Nanobody mutations against an Oceanospirillaceae CoA pyrophosphatase

The target is CoA pyrophosphatase from an Oceanospirillaceae bacterium: MHDFIAQKFVQYQPRSVNAELQTPAAVLVAITDDMANPEVILTRRAEHLPTHKGQIAFPGGKAEPEDVDLVATALREAFEEVALKPELVKVVGSMGQVLSRQGFVVTPIVGVVPASVVSQLKPNLGELDRIFTVPIHFLTDSKPVMDLLPLAAGVKQVPSFYYDEYRIWGMTAFILAELVNLAFDGRIDLYKDSGPV

The starting nanobody, numbered sequentially along its chain, is: QLQLQESGPGLVKPSETLSLTCTVSGGIVNSVGIDLSWIRQPPGKGLEWIGHIDYNDYTNYNPSLKNRVTISVDTSKNQFSLKLSSVTAADTAVYYCAREYFLDDMGLSRGQGTLVTVSS

Structure prediction before any mutation:
Amino acid sequence: MHDFIAQKFVQYQPRSVNAELQTPAAVLVAITDDMANPEVILTRRAEHLPTHKGQIAFPGGKAEPEDVDLVATALREAFEEVALKPELVKVVGSMGQVLSRQGFVVTPIVGVVPASVVSQLKPNLGELDRIFTVPIHFLTDSKPVMDLLPLAAGVKQVPSFYYDEYRIWGMTAFILAELVNLAFDGRIDLYKDSGPV
Amino acid sequence: QLQLQESGPGLVKPSETLSLTCTVSGGIVNSVGIDLSWIRQPPGKGLEWIGHIDYNDYTNYNPSLKNRVTISVDTSKNQFSLKLSSVTAADTAVYYCAREYFLDDMGLSRGQGTLVTVSS
């Protein structure tokens, strides 16, 4: 799995965000080492939190001074949130940076983990209430539902993946769509506009 | 803290090009999940959407204006711009720039507006 994804990254030039005044952050895009049925690890934010209740996200968070790089940030946050041991992650590389609503510049870090690790993960119940996986084949074989989002200037179509009881949208959906387009022959159109309503 | 400020001439002659710039401070002008728009309000009328541009340089323009409108982004200056060609008195309005963030939450920032009068 690692070498398969790494080969797709050879000519990939990840999008950069000019971040001089922005706080860096990282998320871990952890993919199971199963060539037949690869899965991605996701979390659900705990319902008792004041913001982003029940939101589906990758493990991740802000860079801290002790982090030597953004890979270290992603691995530290994944260990804190889901008990994924850093030594079990084979890092492939990074994907294009995205800006969070709060102004953090988020770098997705792609890594491969043993498929057996998923059953050993433990949620940090102070931050999240669920750890689950999504089959890559689900993301490549389904088209996202284009939800209608009312904006001041009109209605915007935004992609969502509906997997089991989970609505995967926003930054997480965008990163997943870019991942499958880059490495898994996905053909997902991102963020189409319906124009004025 | 994020702020948008329109700038440009307040008076434009008929048949000329109206040119406005929106300067973004306290944040990044453009990224994934950001929609940059121009809106206007003619005197005594409602708001009229002019068009938008996204992070991929995808543009969509109001069909009644589309042949006269150009919206562009200058990331090096943290600005985006409107050009409206061949103006008439009907283009007299208060013009607003807007930035909507919608990737992992929703946030709208709008400028205070600038009056542009089309007059000889």

All structures and effects on binding described here are computed, not measured.

Step 1. The nanobody receives p.Phe102Tyr and p.Gly107Val in CDR3. Phe102 packs against target Leu149, Lys156, Val158 and Tyr191, while Gly107 grazes target Arg101. Computed against the starting design, the first incumbent, the pair is strongly negative for binding and is dropped. The variant has no reliable pose. A branched valine may strain the loop where glycine sat, but the two effects are not separated.

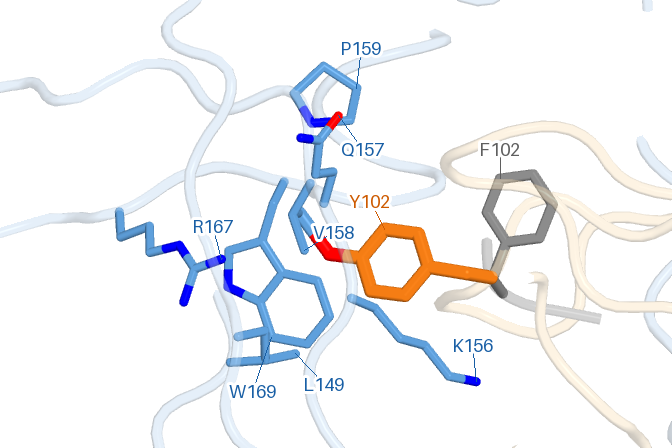
The p.Phe102Tyr site is shown with target Leu149, Lys156 and Val158 (old side chain gray, new one orange, target residues blue). Throughout, dashed lines are the polar contacts of just the one model drawn; only those that persist from model to model count as bonds in the text.

Step 2. The CDR3 mutations p.Tyr101His and p.Phe102Met come next. Tyr101 lies along target Leu99, Ser100 and Arg101, hydrogen bonding to the backbone of the first and last; Phe102 sits as before. For predicted binding, the pair is harmful, and the incumbent stays. No dependable complex emerges, possibly because histidine and methionine cannot reproduce the fit of two larger aromatic side chains.

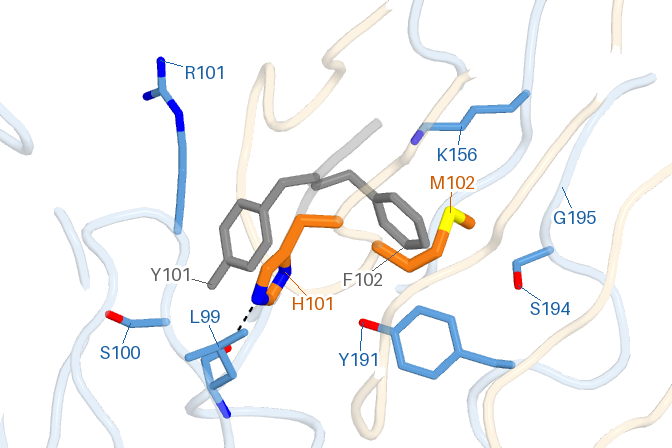
Mutations p.Tyr101His and p.Phe102Met appear with target Leu99, Arg101, Lys156 and Tyr191.

Step 3. Here p.Phe102Tyr returns with p.Leu103Phe. Next to Phe102, Leu103 contacts target Gly170, Met171 and Tyr191 and shares a backbone hydrogen bond with Met171. The variant is predicted to be beneficial and becomes the incumbent. Tyr102 meets target Leu151 and Lys156, while Phe103 keeps target Gly170 and Met171 and adds Val98 and Phe174. Fuller coverage of this hydrophobic patch may outweigh the loss of hydrogen bonds from binder positions 103 and 104. Since Tyr102 is tolerated here, Val107 becomes the likelier liability in step 1.

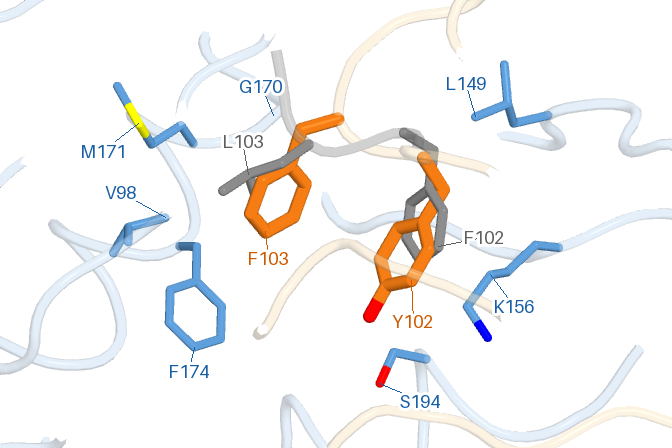
Mutations p.Leu103Phe and p.Phe102Tyr appear with target Val98, Lys156, Met171 and Phe174.

Step 4. This step pairs p.Tyr55Thr in CDR2 with p.Tyr101Thr. Tyr55 only brushes target Arg15, whereas Tyr101 still holds target Leu99 through Arg101. The computed outcome is strongly negative for binding, and the incumbent stands. The variant cannot be placed confidently. Threonine is probably too short to replace Tyr101, although losing Tyr55 may also matter.

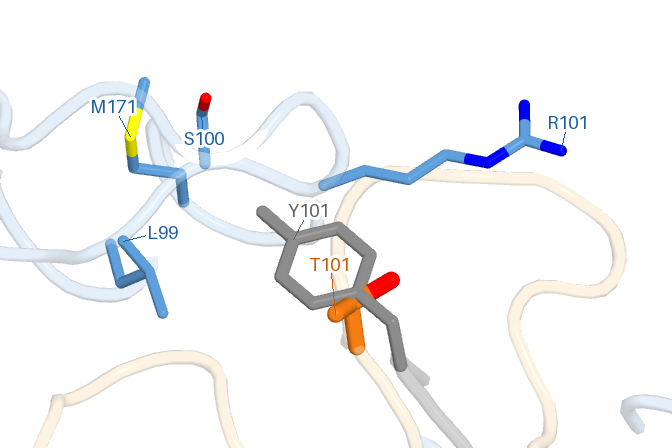
The p.Tyr101Thr site is shown with target Leu99, Ser100 and Arg101.

Step 5. The mutations are p.Gly27Val in CDR1 and p.Tyr58Asn in CDR2. Gly27 skims target Gln22, and Tyr58 has no consistent partner. For modelled binding, the pair is very harmful and is discarded. No reliable pose results, and the sparse original contacts do not explain why.

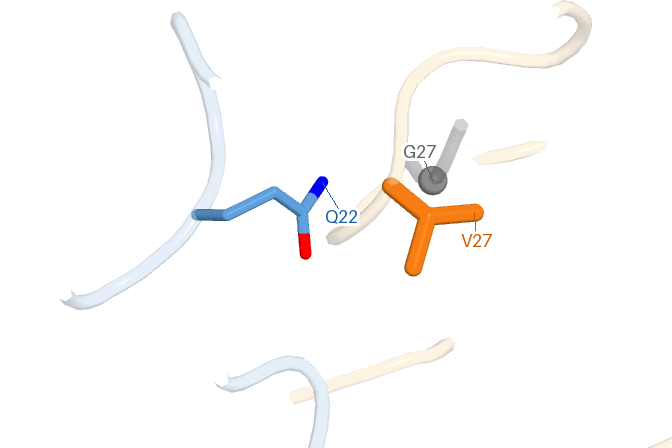
The p.Gly27Val site is shown with target Gln22.

Step 6. In CDR2, p.His52Lys accompanies the CDR3 mutation p.Tyr101Glu. Binder His52 hydrogen bonds to the backbone of target Gly195, and Tyr101 retains its contacts. The predicted verdict is severely detrimental, leaving the incumbent in place. The binding geometry becomes uncertain. Removing the Tyr101 ring is again a plausible cause, though either new charge could contribute.

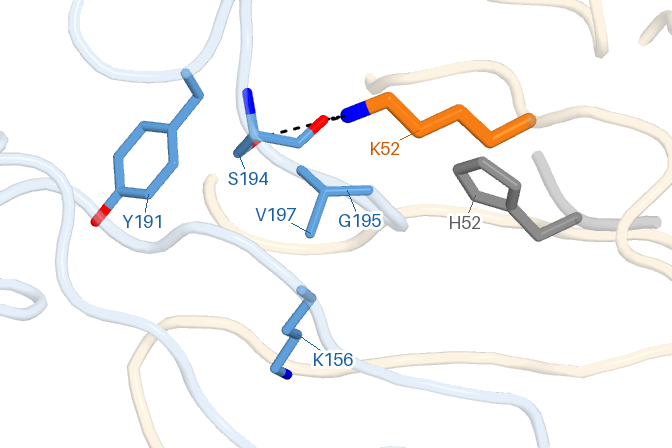
The p.His52Lys site is shown with target Lys156, Tyr191 and Gly195.

Step 7. Serines enter CDR1 and CDR2 through p.Ile28Ser and p.Tyr58Ser. Ile28 rests on target Val17, Gln22 and Leu99; Tyr58 makes no lasting contact. Computed against the incumbent, the pair is strongly negative for binding and is rejected. Ser28 only grazes target Val17, Asn18 and Gln22, and Ser58 finds no steady partner. A hydroxyl may suit the partly nonpolar surface at position 28 poorly, or Tyr58 may support its own loop.

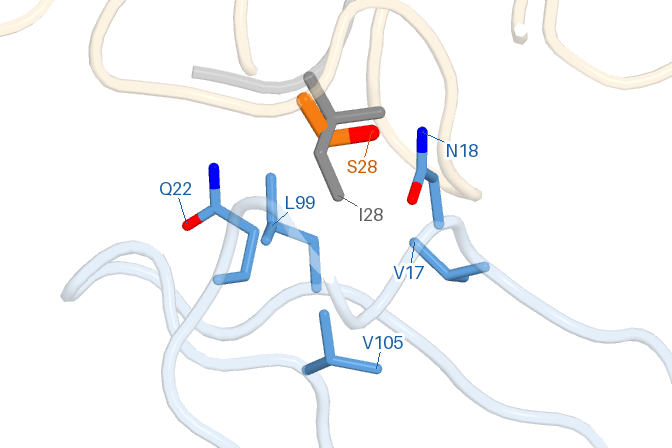
The p.Ile28Ser site is shown with target Val17, Asn18, Gln22 and Leu99.

Step 8. This step combines p.Val32Glu in CDR1 with p.Asn60Trp in CDR2. Val32 contacts target Arg15, Val98 and Phe174, while Asn60 has no stable contact. For predicted binding, the combination is very harmful and is not kept. It yields no trustworthy pose. A carboxylate beside target Val98 and Phe174 may be costly despite the nearby arginine, though the bulky tryptophan cannot be ruled out.

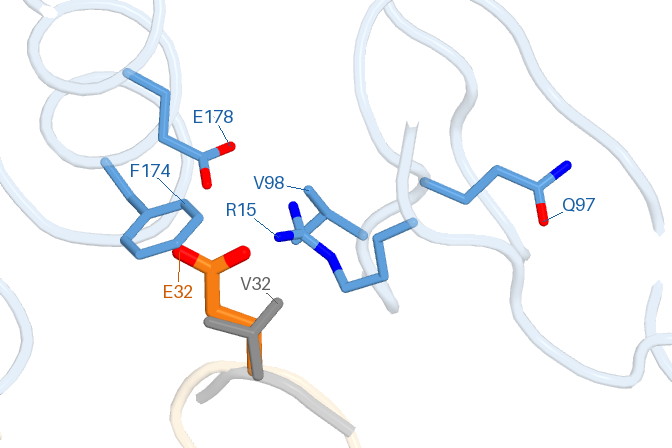
The p.Val32Glu mutation, overlaid on the incumbent's pose, appears with target Arg15, Val98 and Phe174.

Step 9. Next, p.Val32Pro joins p.Leu108Tyr in CDR3. Val32 sits as before, and Leu108 leans on target Ala152. The modelled verdict is beneficial, and both mutations carry forward. Pro32 contacts target Arg15 and Phe174, and Tyr108 stays on Ala152. Elsewhere, binder Ser31 gains a hydrogen bond to the target Leu99 backbone, and binder Tyr58 gains one to target Asp189. Proline may steady CDR1 while keeping the contact nonpolar, but its contribution is not isolated.

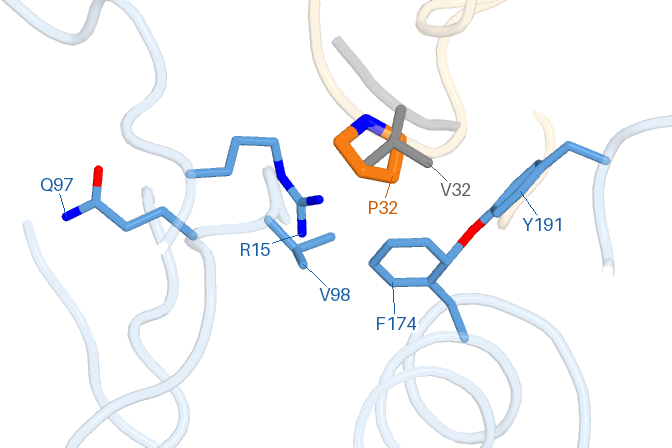
The p.Val32Pro site is shown with target Arg15, Val98 and Phe174.

Step 10. The mutations are p.Ile28Ala in CDR1 and p.Met106Pro in CDR3. Ile28 now contacts target Val17 and Gln22, while Met106 scarcely reaches target Arg101. The computed outcome is positive for binding, giving a new incumbent. Ala28 makes only glancing contacts, but Pro106 packs against target Leu151 and hydrogen bonds through its backbone to Arg101. Binder Glu100, Asp104 and Asp105 gain hydrogen bonds to target Ala153, Gln55 and Arg101, respectively. A better organized CDR3 may explain the gain, and a large side chain at position 28 appears dispensable here.

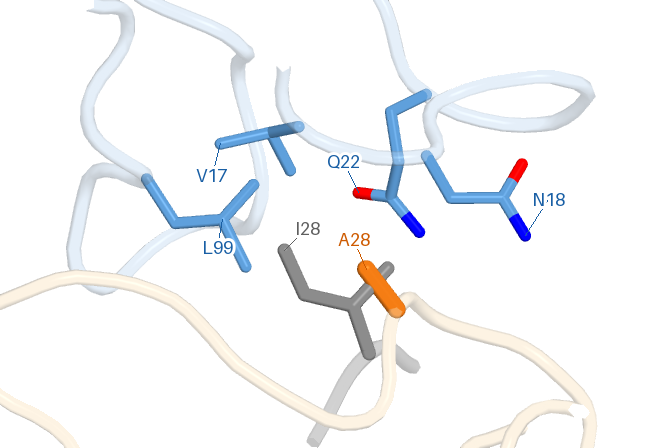
The p.Ile28Ala site is shown with target Val17, Asn18, Gln22 and Leu99.

Step 11. CDR3 receives p.Phe103Trp and p.Asp104Leu. Phe103 nestles among target Val98, Gly170, Met171, Phe174 and Tyr191; Asp104 hydrogen bonds to target His52 and Gln55 and contacts Arg101. For predicted binding, the pair is very harmful, so the incumbent remains. No reliable complex is found. Tryptophan may overfill the patch, and leucine's side chain cannot make aspartate's hydrogen bonds.

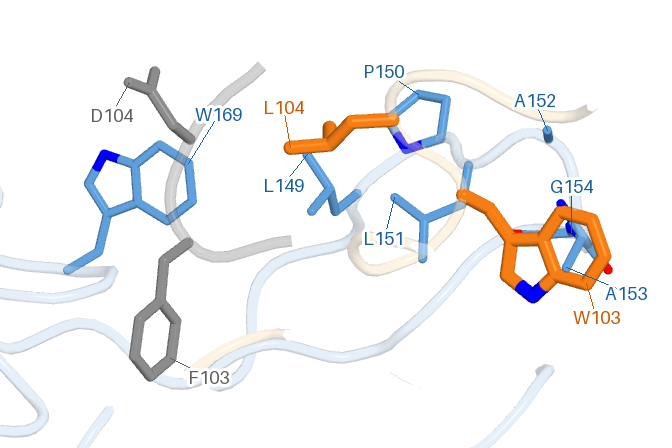
Mutations p.Phe103Trp and p.Asp104Leu, overlaid on the incumbent's pose, appear with target Leu149, Leu151 and Trp169.

Step 12. This step tests p.Glu100Asp and p.Tyr108Leu in CDR3. Glu100 lies against target Leu151 and Ala152 and hydrogen bonds to the backbone of Ala152 and Ala153; Tyr108 also touches Ala152. The computed verdict is severely detrimental, and the pair is dropped. Its pose is unresolved. Earlier incumbents accommodate Leu108, so the shorter reach of aspartate is the likelier cause.

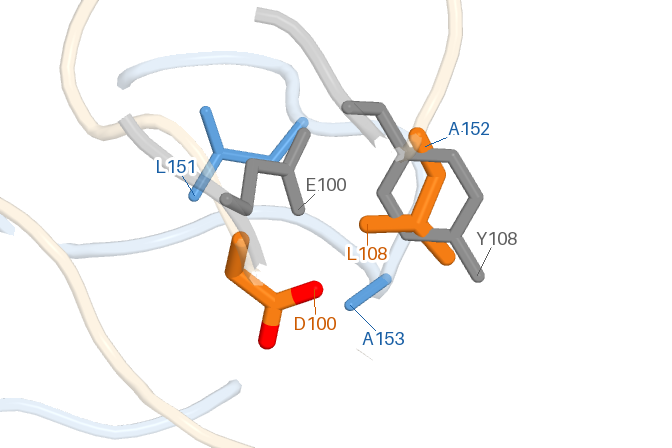
Mutations p.Glu100Asp and p.Tyr108Leu, overlaid on the incumbent's pose, appear with target Leu151, Ala152 and Ala153.

Step 13. The CDR3 reversion p.Tyr102Phe is paired with p.Asp105Pro. Tyr102 contacts target Leu151, Lys156 and Tyr191; Asp105 touches target Arg101 and hydrogen bonds to it through its own backbone. The computed outcome is essentially flat for binding, and the incumbent is retained. Phe102 trades target Leu151 for Val158. Pro105 keeps the backbone bond and adds contact with target His52, which loses its hydrogen bond to binder Asp104. These and other shifts may roughly cancel.

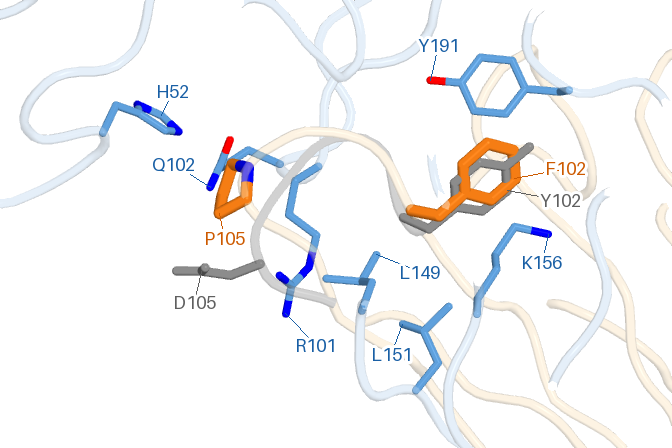
Mutations p.Tyr102Phe and p.Asp105Pro appear with target His52, Arg101, Lys156 and Tyr191.

Step 14. The mutations p.Phe103Ile and p.Asp104Asn replace the ring beside target Val98 and Phe174 and the carboxylate bonded to target His52 and Gln55. For modelled binding, they are very harmful and are discarded. Ile103 keeps most of the patch but loses Val98. Asn104 leaves its former partners for target Gly170 and the Met171 backbone. Thinner packing, the lost polar contacts or both could be responsible.

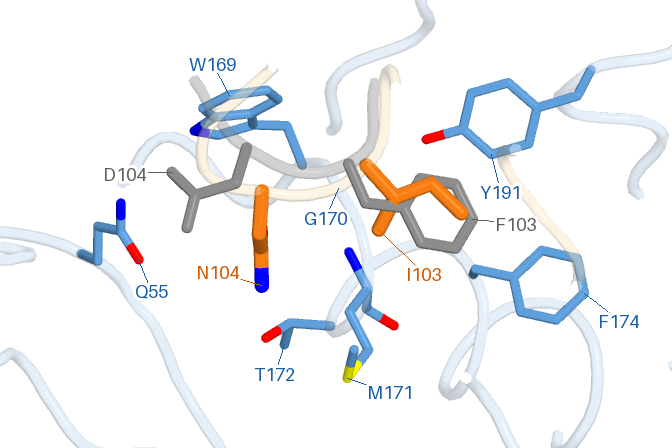
Mutations p.Phe103Ile and p.Asp104Asn appear with target Gln55, Gly170, Met171 and Phe174.

Step 15. Positive charges enter through p.Asn56Arg in CDR2 and p.Gly107Lys in CDR3. Asn56 has no steady partner, and Gly107 grazes target Arg101. The predicted verdict is beneficial, and the variant becomes the incumbent. Arg56 forms a salt bridge with target Asp189, which loses its hydrogen bond to binder Tyr58. Lys107 packs against target Arg101, and binder Pro106 gains target Leu149. Charge pairing and added packing may both contribute.

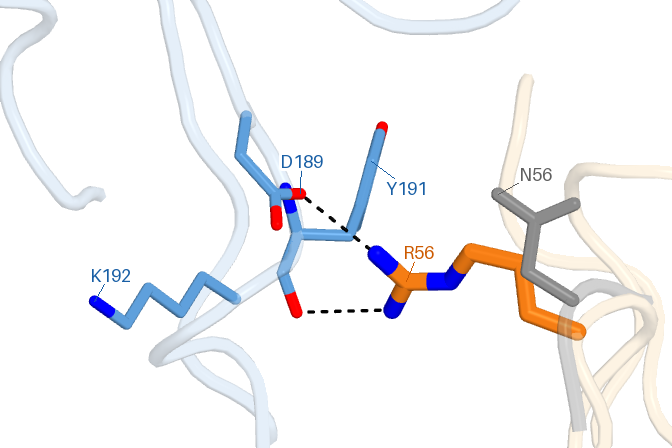
The p.Asn56Arg site is shown with target Asp189, Tyr191 and Lys192.

The step 15 variant is the best overall, with a confidently modelled interface and far better predicted binding than the start. It carries p.Ile28Ala, p.Val32Pro, p.Asn56Arg, p.Phe102Tyr, p.Leu103Phe, p.Met106Pro, p.Gly107Lys and p.Leu108Tyr.

Its sequence is: QLQLQESGPGLVKPSETLSLTCTVSGGAVNSPGIDLSWIRQPPGKGLEWIGHIDYRDYTNYNPSLKNRVTISVDTSKNQFSLKLSSVTAADTAVYYCAREYYFDDPKYSRGQGTLVTVSS

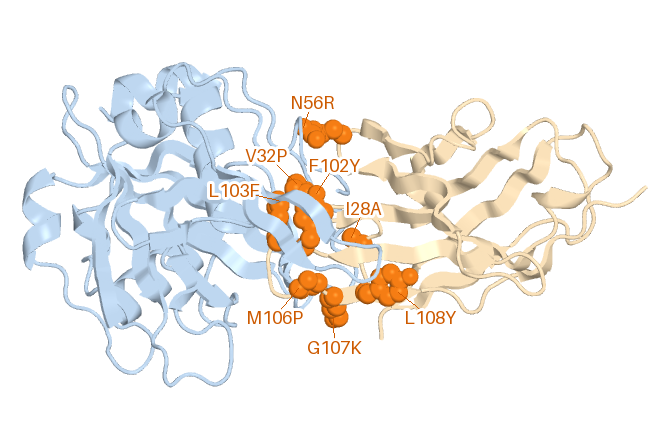
The final complex shows the target in pale blue, the binder in pale orange and side chains that differ from the start as orange spheres.

The predictions favor an interface carried mainly by CDR3, although paired mutations leave individual contributions uncertain. Its core is aromatic: Tyr101 along target Leu99 through Arg101, tyrosine or phenylalanine at 102 against target Lys156 and Tyr191, and Phe103 on the patch around target Val98, Met171 and Phe174. On either side, Glu100 reaches the target Ala152 backbone and Asp104 bonds to target His52 and Gln55. The favored designs add prolines at binder positions 32 and 106, arginine at 56 opposite target Asp189, lysine at 107 and tyrosine at 108.

The predictions disfavor binders that replace Tyr101, shorten Glu100, put glutamate at 32, or combine tryptophan or isoleucine at 103 with loss of Asp104. Valine in place of Gly27 or Gly107, serine at 28 and replacement of Tyr58 also warrant caution, since each appears only in variants with much weaker predicted binding.